The target is a thioesterase domain-containing protein from Pseudomonadota, possibly just one domain of it: MSKDFEQISIKPGFMKHNGGVLFRSISETEYEFKSIVNENHLNAAGITHGGYLSALVDAGAGTAAHRAAENAPCVTISLDLKFIGTTKVGDEIIGFTKIQKKTNTLVFLICHLQCKNKIIATASGVWKILKIKPSDLGPGG

The starting design is a 66-residue minibinder: SFPKVNLTPEEKAKLAAQLPAPLRFGDDVLRFIREEDADEDSYAENVATLKAFVKNEYEELQEMIQ

Here is the predicted structure of the unmutated complex.
């Protein structure tokens, strides 16, 4: 398993616009991601926006779901965050993801966001594993 | 490994205030499963898994605020 972080969320879209995400696999069930807070991530009070934290978890934990599903495409069904601590510009947020269970069609996971070893948020999520048929993959598969 | 976290009393209170929520995470997923699963075996597996997941989630959160 790779211990180095890799860039994810690099295709044009919401998360690339918001600075992308660094991601790594720790084990078959444990994954990590990280990001550095910048000014575009803040709410009006000057702390990191809950919506950005939600998107960060969706991207980072969603990639973990994708990897746990043997790289099958996955879509988010439900994501529940509980916000505990705050962060500001310059802070590094690390996400720790654990796959709780994978069924034939769903991935169930938890994720904790931390900054400087203090919890920022805890999250639970469910992803749908999309069935891949030959017709769904196109000619090259 | 998955980190263990120690919460301050203020952090515990903020987490506890988000428990119990009127709308439950599991209820939304259960509704999705009812609408999406035509196969009886997938429905049963997903429902059983969801129940265990929701129970484990709340047990872990309770431990964090104790």
């Amino acid at each position: 398993m790779s211990k180095d972080f890799e860039q994810i969320s690099i295709k044009p879209g919401f998360m690339k616009h918001n600075g992308g995400v660094l991601f790594r696999s720790i084990s078959e069930t444990e994954y990590e991601f990280k990001s550095i807070v910048n000014e575009n991530h803040l709410n009006a009070a000057g702390i990191t926006h809950g919506g950005y934290l939600s998107a960060l978890v969706d991207a980072g934990a969603g990639t973990a779901a994708h990897r746990a599903a043997e790289n099958a495409p996955c879509v988010t069904i439900s994501l529940d965050l509980k916000f505990i601590g705050t962060t500001k510009v310059g802070d590094e947020i690390i996400g720790f993801t654990k796959i709780q269970k994978k069924t034939n069609t769903l991935v169930f996971l938890i994720c904790h966001l931390q900054c400087k070893n203090k919890i920022i948020a805890t999250a639970s999520g469910v992803w749908k594993i999309l069935k891949i048929k030959p017709s769904d993959l196109g000619p090259g598969g | 490994s998955f980190p263990k976290v120690n919460l301050t009393p203020e952090e515990k209170a903020k987490l506890a205030a988000q428990l119990p929520a009127p709308l439950r995470f599991g209820d939304d997923v259960l509704r999705f499963i009812r609408e999406e699963d035509a196969d009886e075996d997938s429905y049963a597996e997903n429902v059983a898994t969801l129940k265990a997941f929701v129970k484990n989630e709340y047990e872990e959160l309770q431990e964090m605020i104790q």

The site is mostly β-strands. The binder's first helix runs from the target's Ile84 past Ser78 and Val126 to Leu106. Its second helix crosses the target's Thr103–Thr105 loop, Phe108 and Ile110, and its N-terminal tail reaches the target's Phe96 and Ile119. All structures and outcomes here are computed, not measured. Each candidate is built on the running best and compared with it.

Problem: In which direction does Asn46Tyr/Glu60Arg push predicted binding?

Solution: Downward, so the start stays. The binder's Asn46 hydrogen-bonds to the target's Thr103 and Thr105, while its Glu60 only grazes the surface. A bulky tyrosine may not fit against that loop, but the candidate cannot be placed reliably, and neither replacement is tested alone.

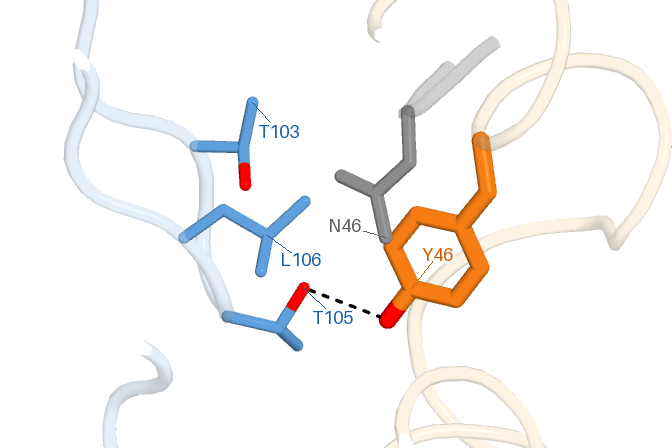
Asn46Tyr beside the target's Thr103, Thr105 and Leu106, with the old side chain gray, the new one orange and target residues blue. In every panel, a dashed line is a polar contact in that particular model; a bond that most other predictions lack is treated as absent in the text.

Problem: Any predicted binding penalty from Phe25Trp/Asn46Asp?

Solution: Yes, and the pair is dropped. The binder's Phe25 lies across the target's strands at Ser78, Asp80 and Ser124 through Val126. Tryptophan enlarges that ring, while aspartate adds a charge at position 46 and removes a hydrogen-bond donor. With no dependable model of the new complex, either could be responsible.

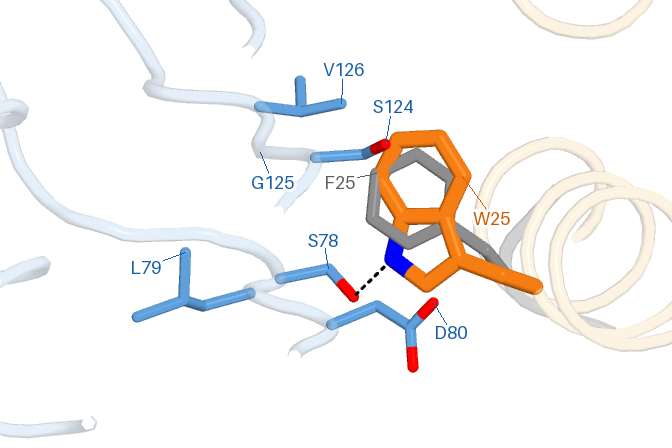
Phe25Trp with the target's Ser78, Asp80, Ser124 and Val126.

Problem: What would you expect Asp37Met to do to binding strength, if anything?

Solution: Probably strengthen it greatly. The binder's Asp37 hardly reaches the target's Thr105, whereas methionine settles against the target's Leu106 and Lys128. A flexible, nonpolar side chain plausibly suits the leucine and the lysine's hydrocarbon stem. The binder's Ser42 also gains a hydrogen bond to the target's Thr105. This candidate becomes the running best.

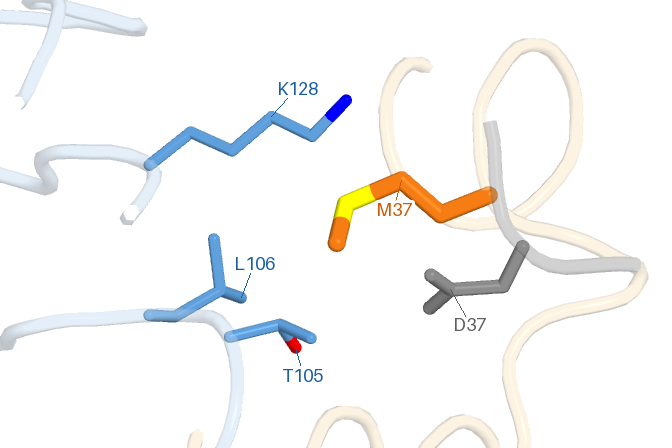
Asp37Met with the target's Thr105, Leu106 and Lys128.

Problem: Which way does Pro22Phe move modelled binding?

Solution: Upward, and it is carried forward. The binder's Pro22 has no lasting contact, but phenylalanine reaches the target's Asp80 and Ser124. The gain may come from covering more surface, from relieving the first helix of a proline, or both.

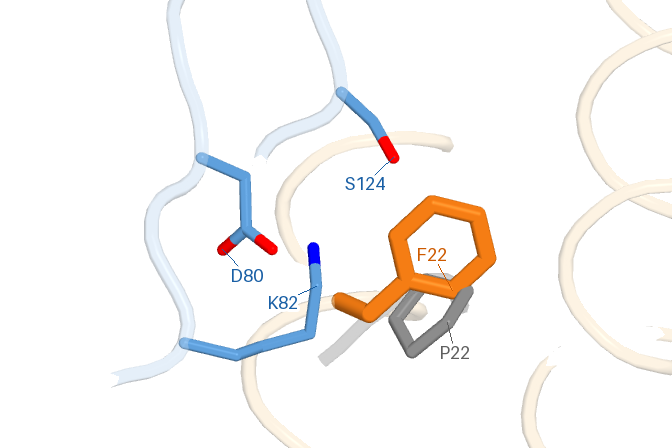
Pro22Phe with the target's Asp80, Lys82 and Ser124.

Problem: Does Glu45Ser carry a computed binding penalty?

Solution: None, and no bonus either, so Glu45 stays. The glutamate rests on the target's Thr103, which the shorter serine only brushes. That contact seems to count for little.

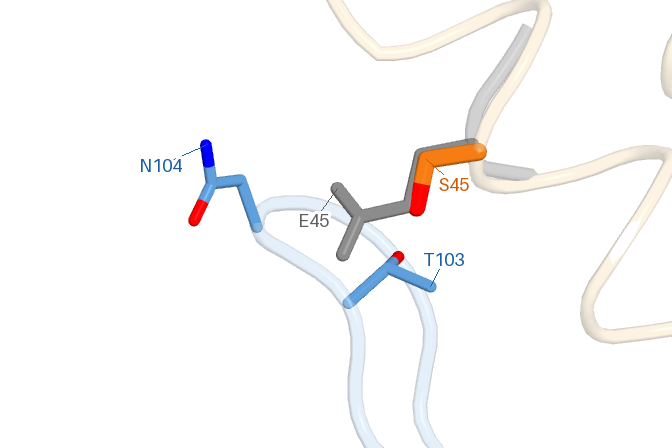
Glu45Ser with the target's Thr103 and Asn104.

Problem: What should we expect Val29Leu to do to binding?

Solution: Probably nothing, and the running best stands. Both side chains lean on the target's Val126, so leucine's extra carbon finds no new partner.

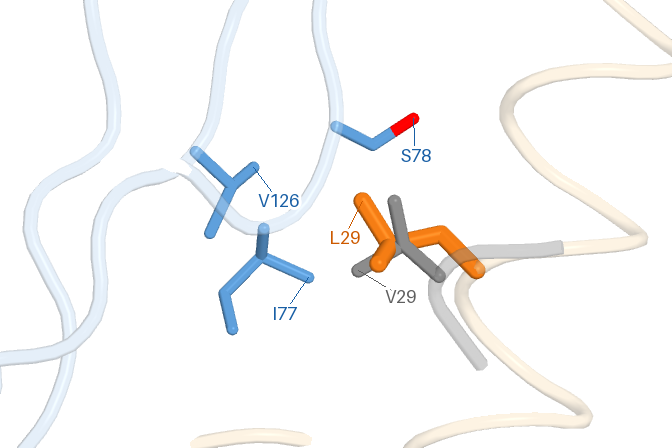
Val29Leu with the target's Ile77, Ser78 and Val126.

Problem: In which direction does Glu11Phe push predicted binding?

Solution: Steeply downward, so Glu11 stays. The glutamate lies against the target's Ile84, and phenylalanine keeps that contact while adding the neighboring Gly85. The contacts do not explain so large a fall. One possibility is that an acid suits this spot because the target's Lys118 is nearby.

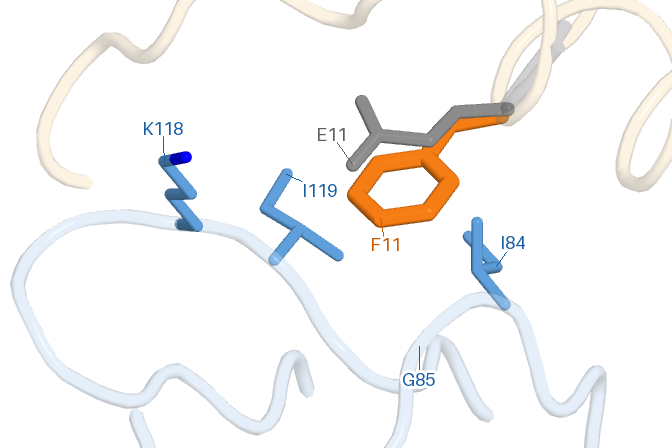
Glu11Phe with the target's Ile84, Gly85, Lys118 and Ile119.

Problem: Any modelled binding penalty from Val5Pro/Glu57Tyr?

Solution: Yes, and neither is kept. In the tail, proline retains valine's contacts with the target's His112 and Ile119. In the second helix, tyrosine keeps glutamate's contact with the target's Ile110, adds Ala123 and Ser124, and hydrogen-bonds to Thr122. Meanwhile, the binder's Phe22 shifts from the target's Asp80 and Ser124 to Lys82. Crowding between the rings or a stiffer tail might outweigh the added contacts.

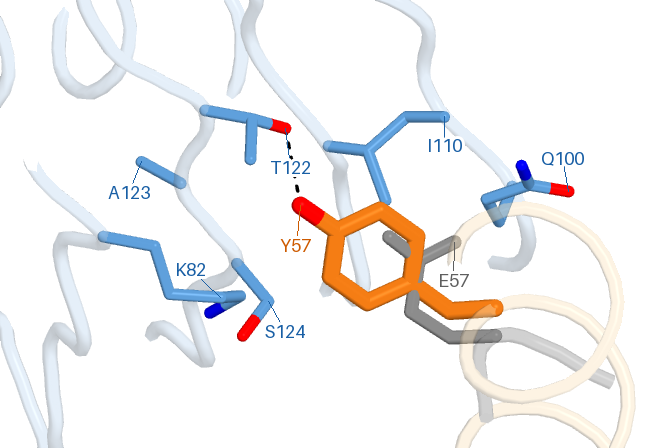
Glu57Tyr with the target's Ile110, Thr122, Ala123 and Ser124.

Problem: What is Phe53Val expected to do to binding strength?

Solution: Probably nothing, and Phe53 remains. The ring spans the target's Gln100, Phe108, Leu109, Ile110 and Ser124, of which valine keeps Gln100 and Phe108. A smaller hydrophobic side chain apparently suffices.

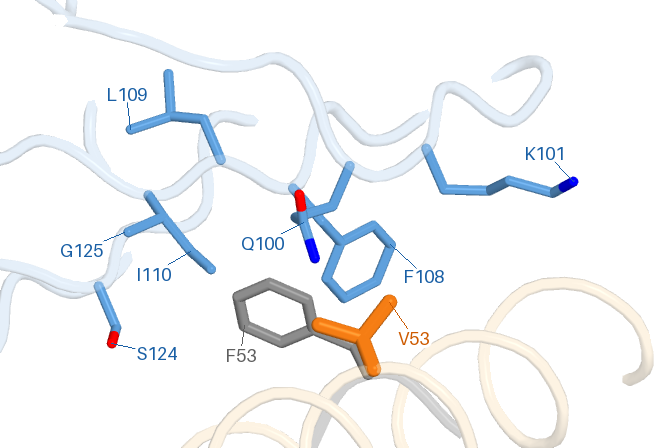
Phe53Val with the target's Gln100, Phe108, Leu109, Ile110 and Ser124.

Problem: Which way does Phe2His/Phe25Gly move computed binding?

Solution: Downward, so the pair is set aside. The binder's Phe2 covers the target's Phe96 through Lys98, Ile110 and His112, while histidine holds only His112. Glycine at binder position 25 gives up the ring's whole footprint on the strands and may also loosen the helix. This candidate alone cannot separate the two losses.

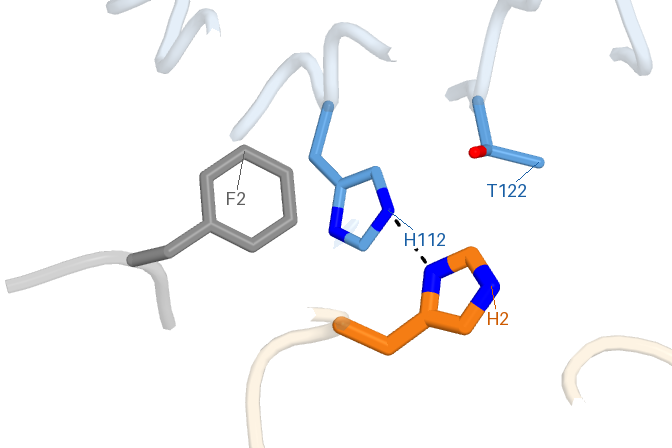
Phe2His with the target's His112 and Thr122, the old binder laid onto the new pose.

Problem: Is there a predicted binding penalty for Phe2Ser?

Solution: None, though no bonus either, and Phe2 stays. Serine makes no stable contact, so the ring's broad patch around the target's Phe96 looks dispensable. That points to Phe25Gly as the likelier cause of the previous drop, although histidine could carry its own cost.

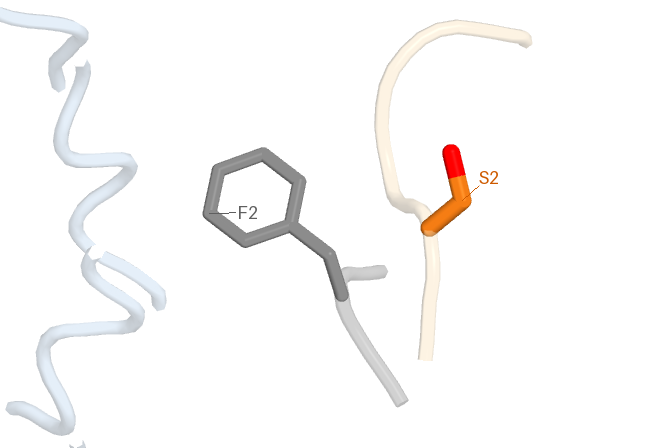
Phe2Ser, the old binder laid onto the new pose, with no target residue close enough to draw.

Problem: How would you expect Phe32Tyr to affect binding?

Solution: Probably not at all, so it is not kept. Either ring sits on the target's Ile77, and the added hydroxyl finds no hydrogen-bond partner on the target.

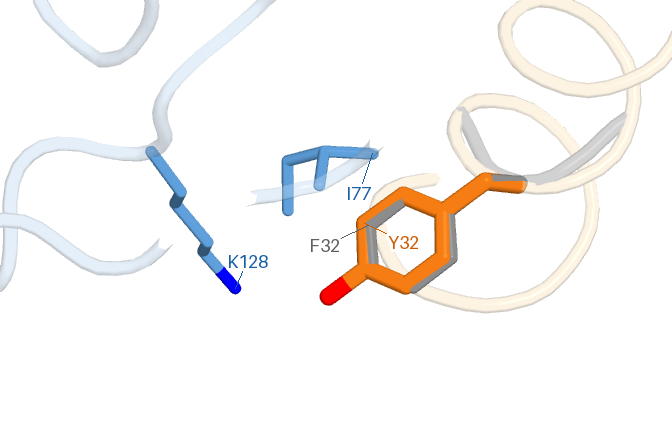
Phe32Tyr with the target's Ile77 and Lys128.

Problem: In which direction does Phe25Trp/Ser42Asp push modelled binding?

Solution: Upward, and both join the running best. Tryptophan covers much the same strand surface as phenylalanine and adds a hydrogen bond to the target's Ser78. The binder's Ser42 bonds only to the target's Thr105, whereas aspartate bonds to the target's Thr103 and Thr105 and the backbone of Asn104 and Thr105. A carboxylate is a natural partner for such a cluster of hydroxyls and backbone NH groups. The binder's Phe22, however, loses its hold on the target's Asp80 and Ser124.

Neither replacement can claim the gain alone. Still, Trp25 is evidently acceptable here, which casts suspicion on Asn46Asp in the earlier pairing.

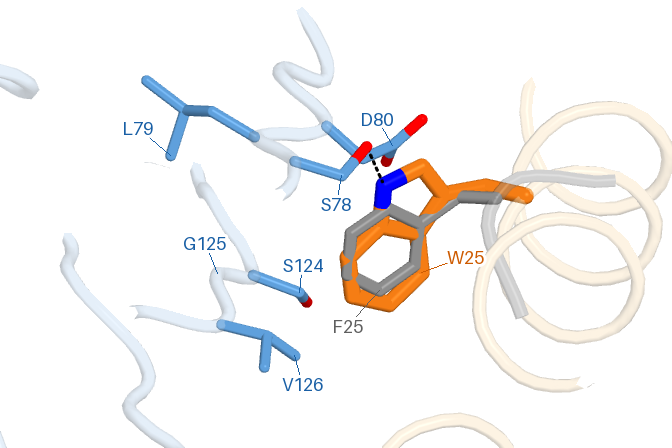
Phe25Trp with the target's Ser78 through Asp80 and Ser124 through Val126.

Problem: Any computed binding penalty from Ala48Glu?

Solution: Neither penalty nor bonus, so Ala48 stays. Neither side chain engages the target from this spot on the second helix.

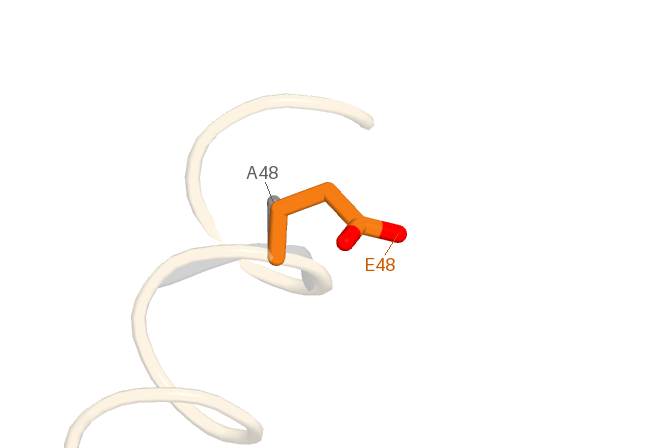
Ala48Glu, with no target residue near enough to draw.

Problem: What would you expect Leu15Trp/Phe53Ser to do to binding?

Solution: Probably weaken it greatly, and the running best holds. The binder's Leu15 touches the target's Lys82 and Ile84, while tryptophan trades Lys82 for the target's Ile119 and Thr122. Serine at binder position 53 hydrogen-bonds to the target's Gln100 but abandons Phe108, which even valine covers. Lost hydrophobic contact, excess bulk at position 15, or both could explain the fall.

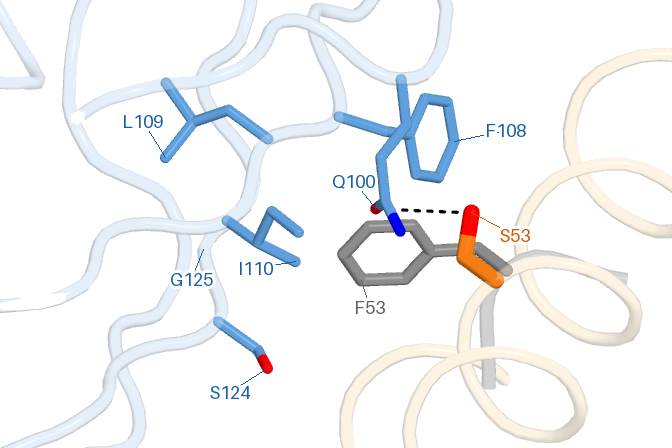
Phe53Ser with the target's Gln100, Phe108, Ile110 and Ser124.

Problem: Which way does Ala21His move predicted binding?

Solution: Nowhere; it stays put, and so does Ala21. Alanine skims the target's Asp80, and histidine hydrogen-bonds to it. The new bond may merely replace bonds to water.

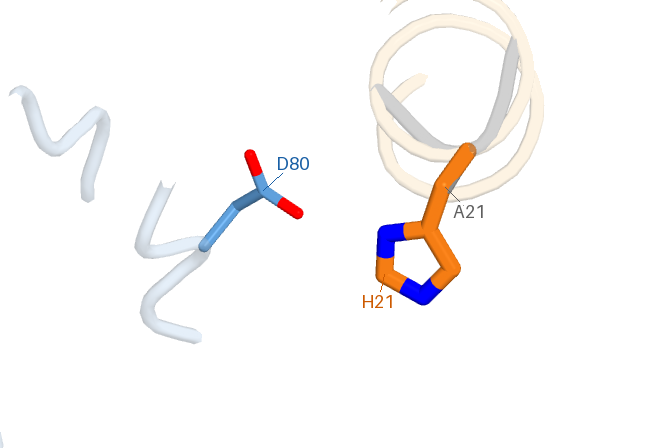
Ala21His with the target's Asp80.

The best design overall carries Pro22Phe/Phe25Trp/Asp37Met/Ser42Asp, has a confidently modelled interface and ranks far above the start: SFPKVNLTPEEKAKLAAQLPAFLRWGDDVLRFIREEMADEDDYAENVATLKAFVKNEYEELQEMIQ

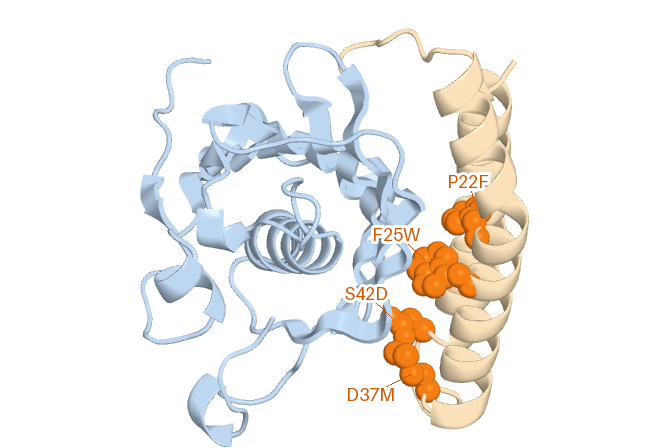
The final complex, with the target pale blue, the binder pale orange and side chains that differ from the start as orange spheres.

For this target, the predictions favor hydrophobic cover on the strands and hydrogen bonds at the Thr103–Thr105 loop. The clearest gain comes from methionine at binder position 37, against the target's Leu106. They also favor a large aromatic at position 25, with tryptophan and Asp42 supported as a pair, and phenylalanine over proline at 22, although its contacts do not persist. Binder position 46 looks best left as asparagine, and 53 as a hydrophobic residue over the target's Phe108, though the losses at both come from paired replacements.

The predictions argue against phenylalanine in place of the binder's Glu11, which forms a salt bridge with the target's Lys118 in the final model. They also disfavor Val5Pro/Glu57Tyr, Leu15Trp/Phe53Ser and, probably, glycine at 25. Binder positions 2, 21, 29, 32, 45 and 48 each tolerate a replacement without benefit, so an extra contact alone is no reason to expect tighter binding.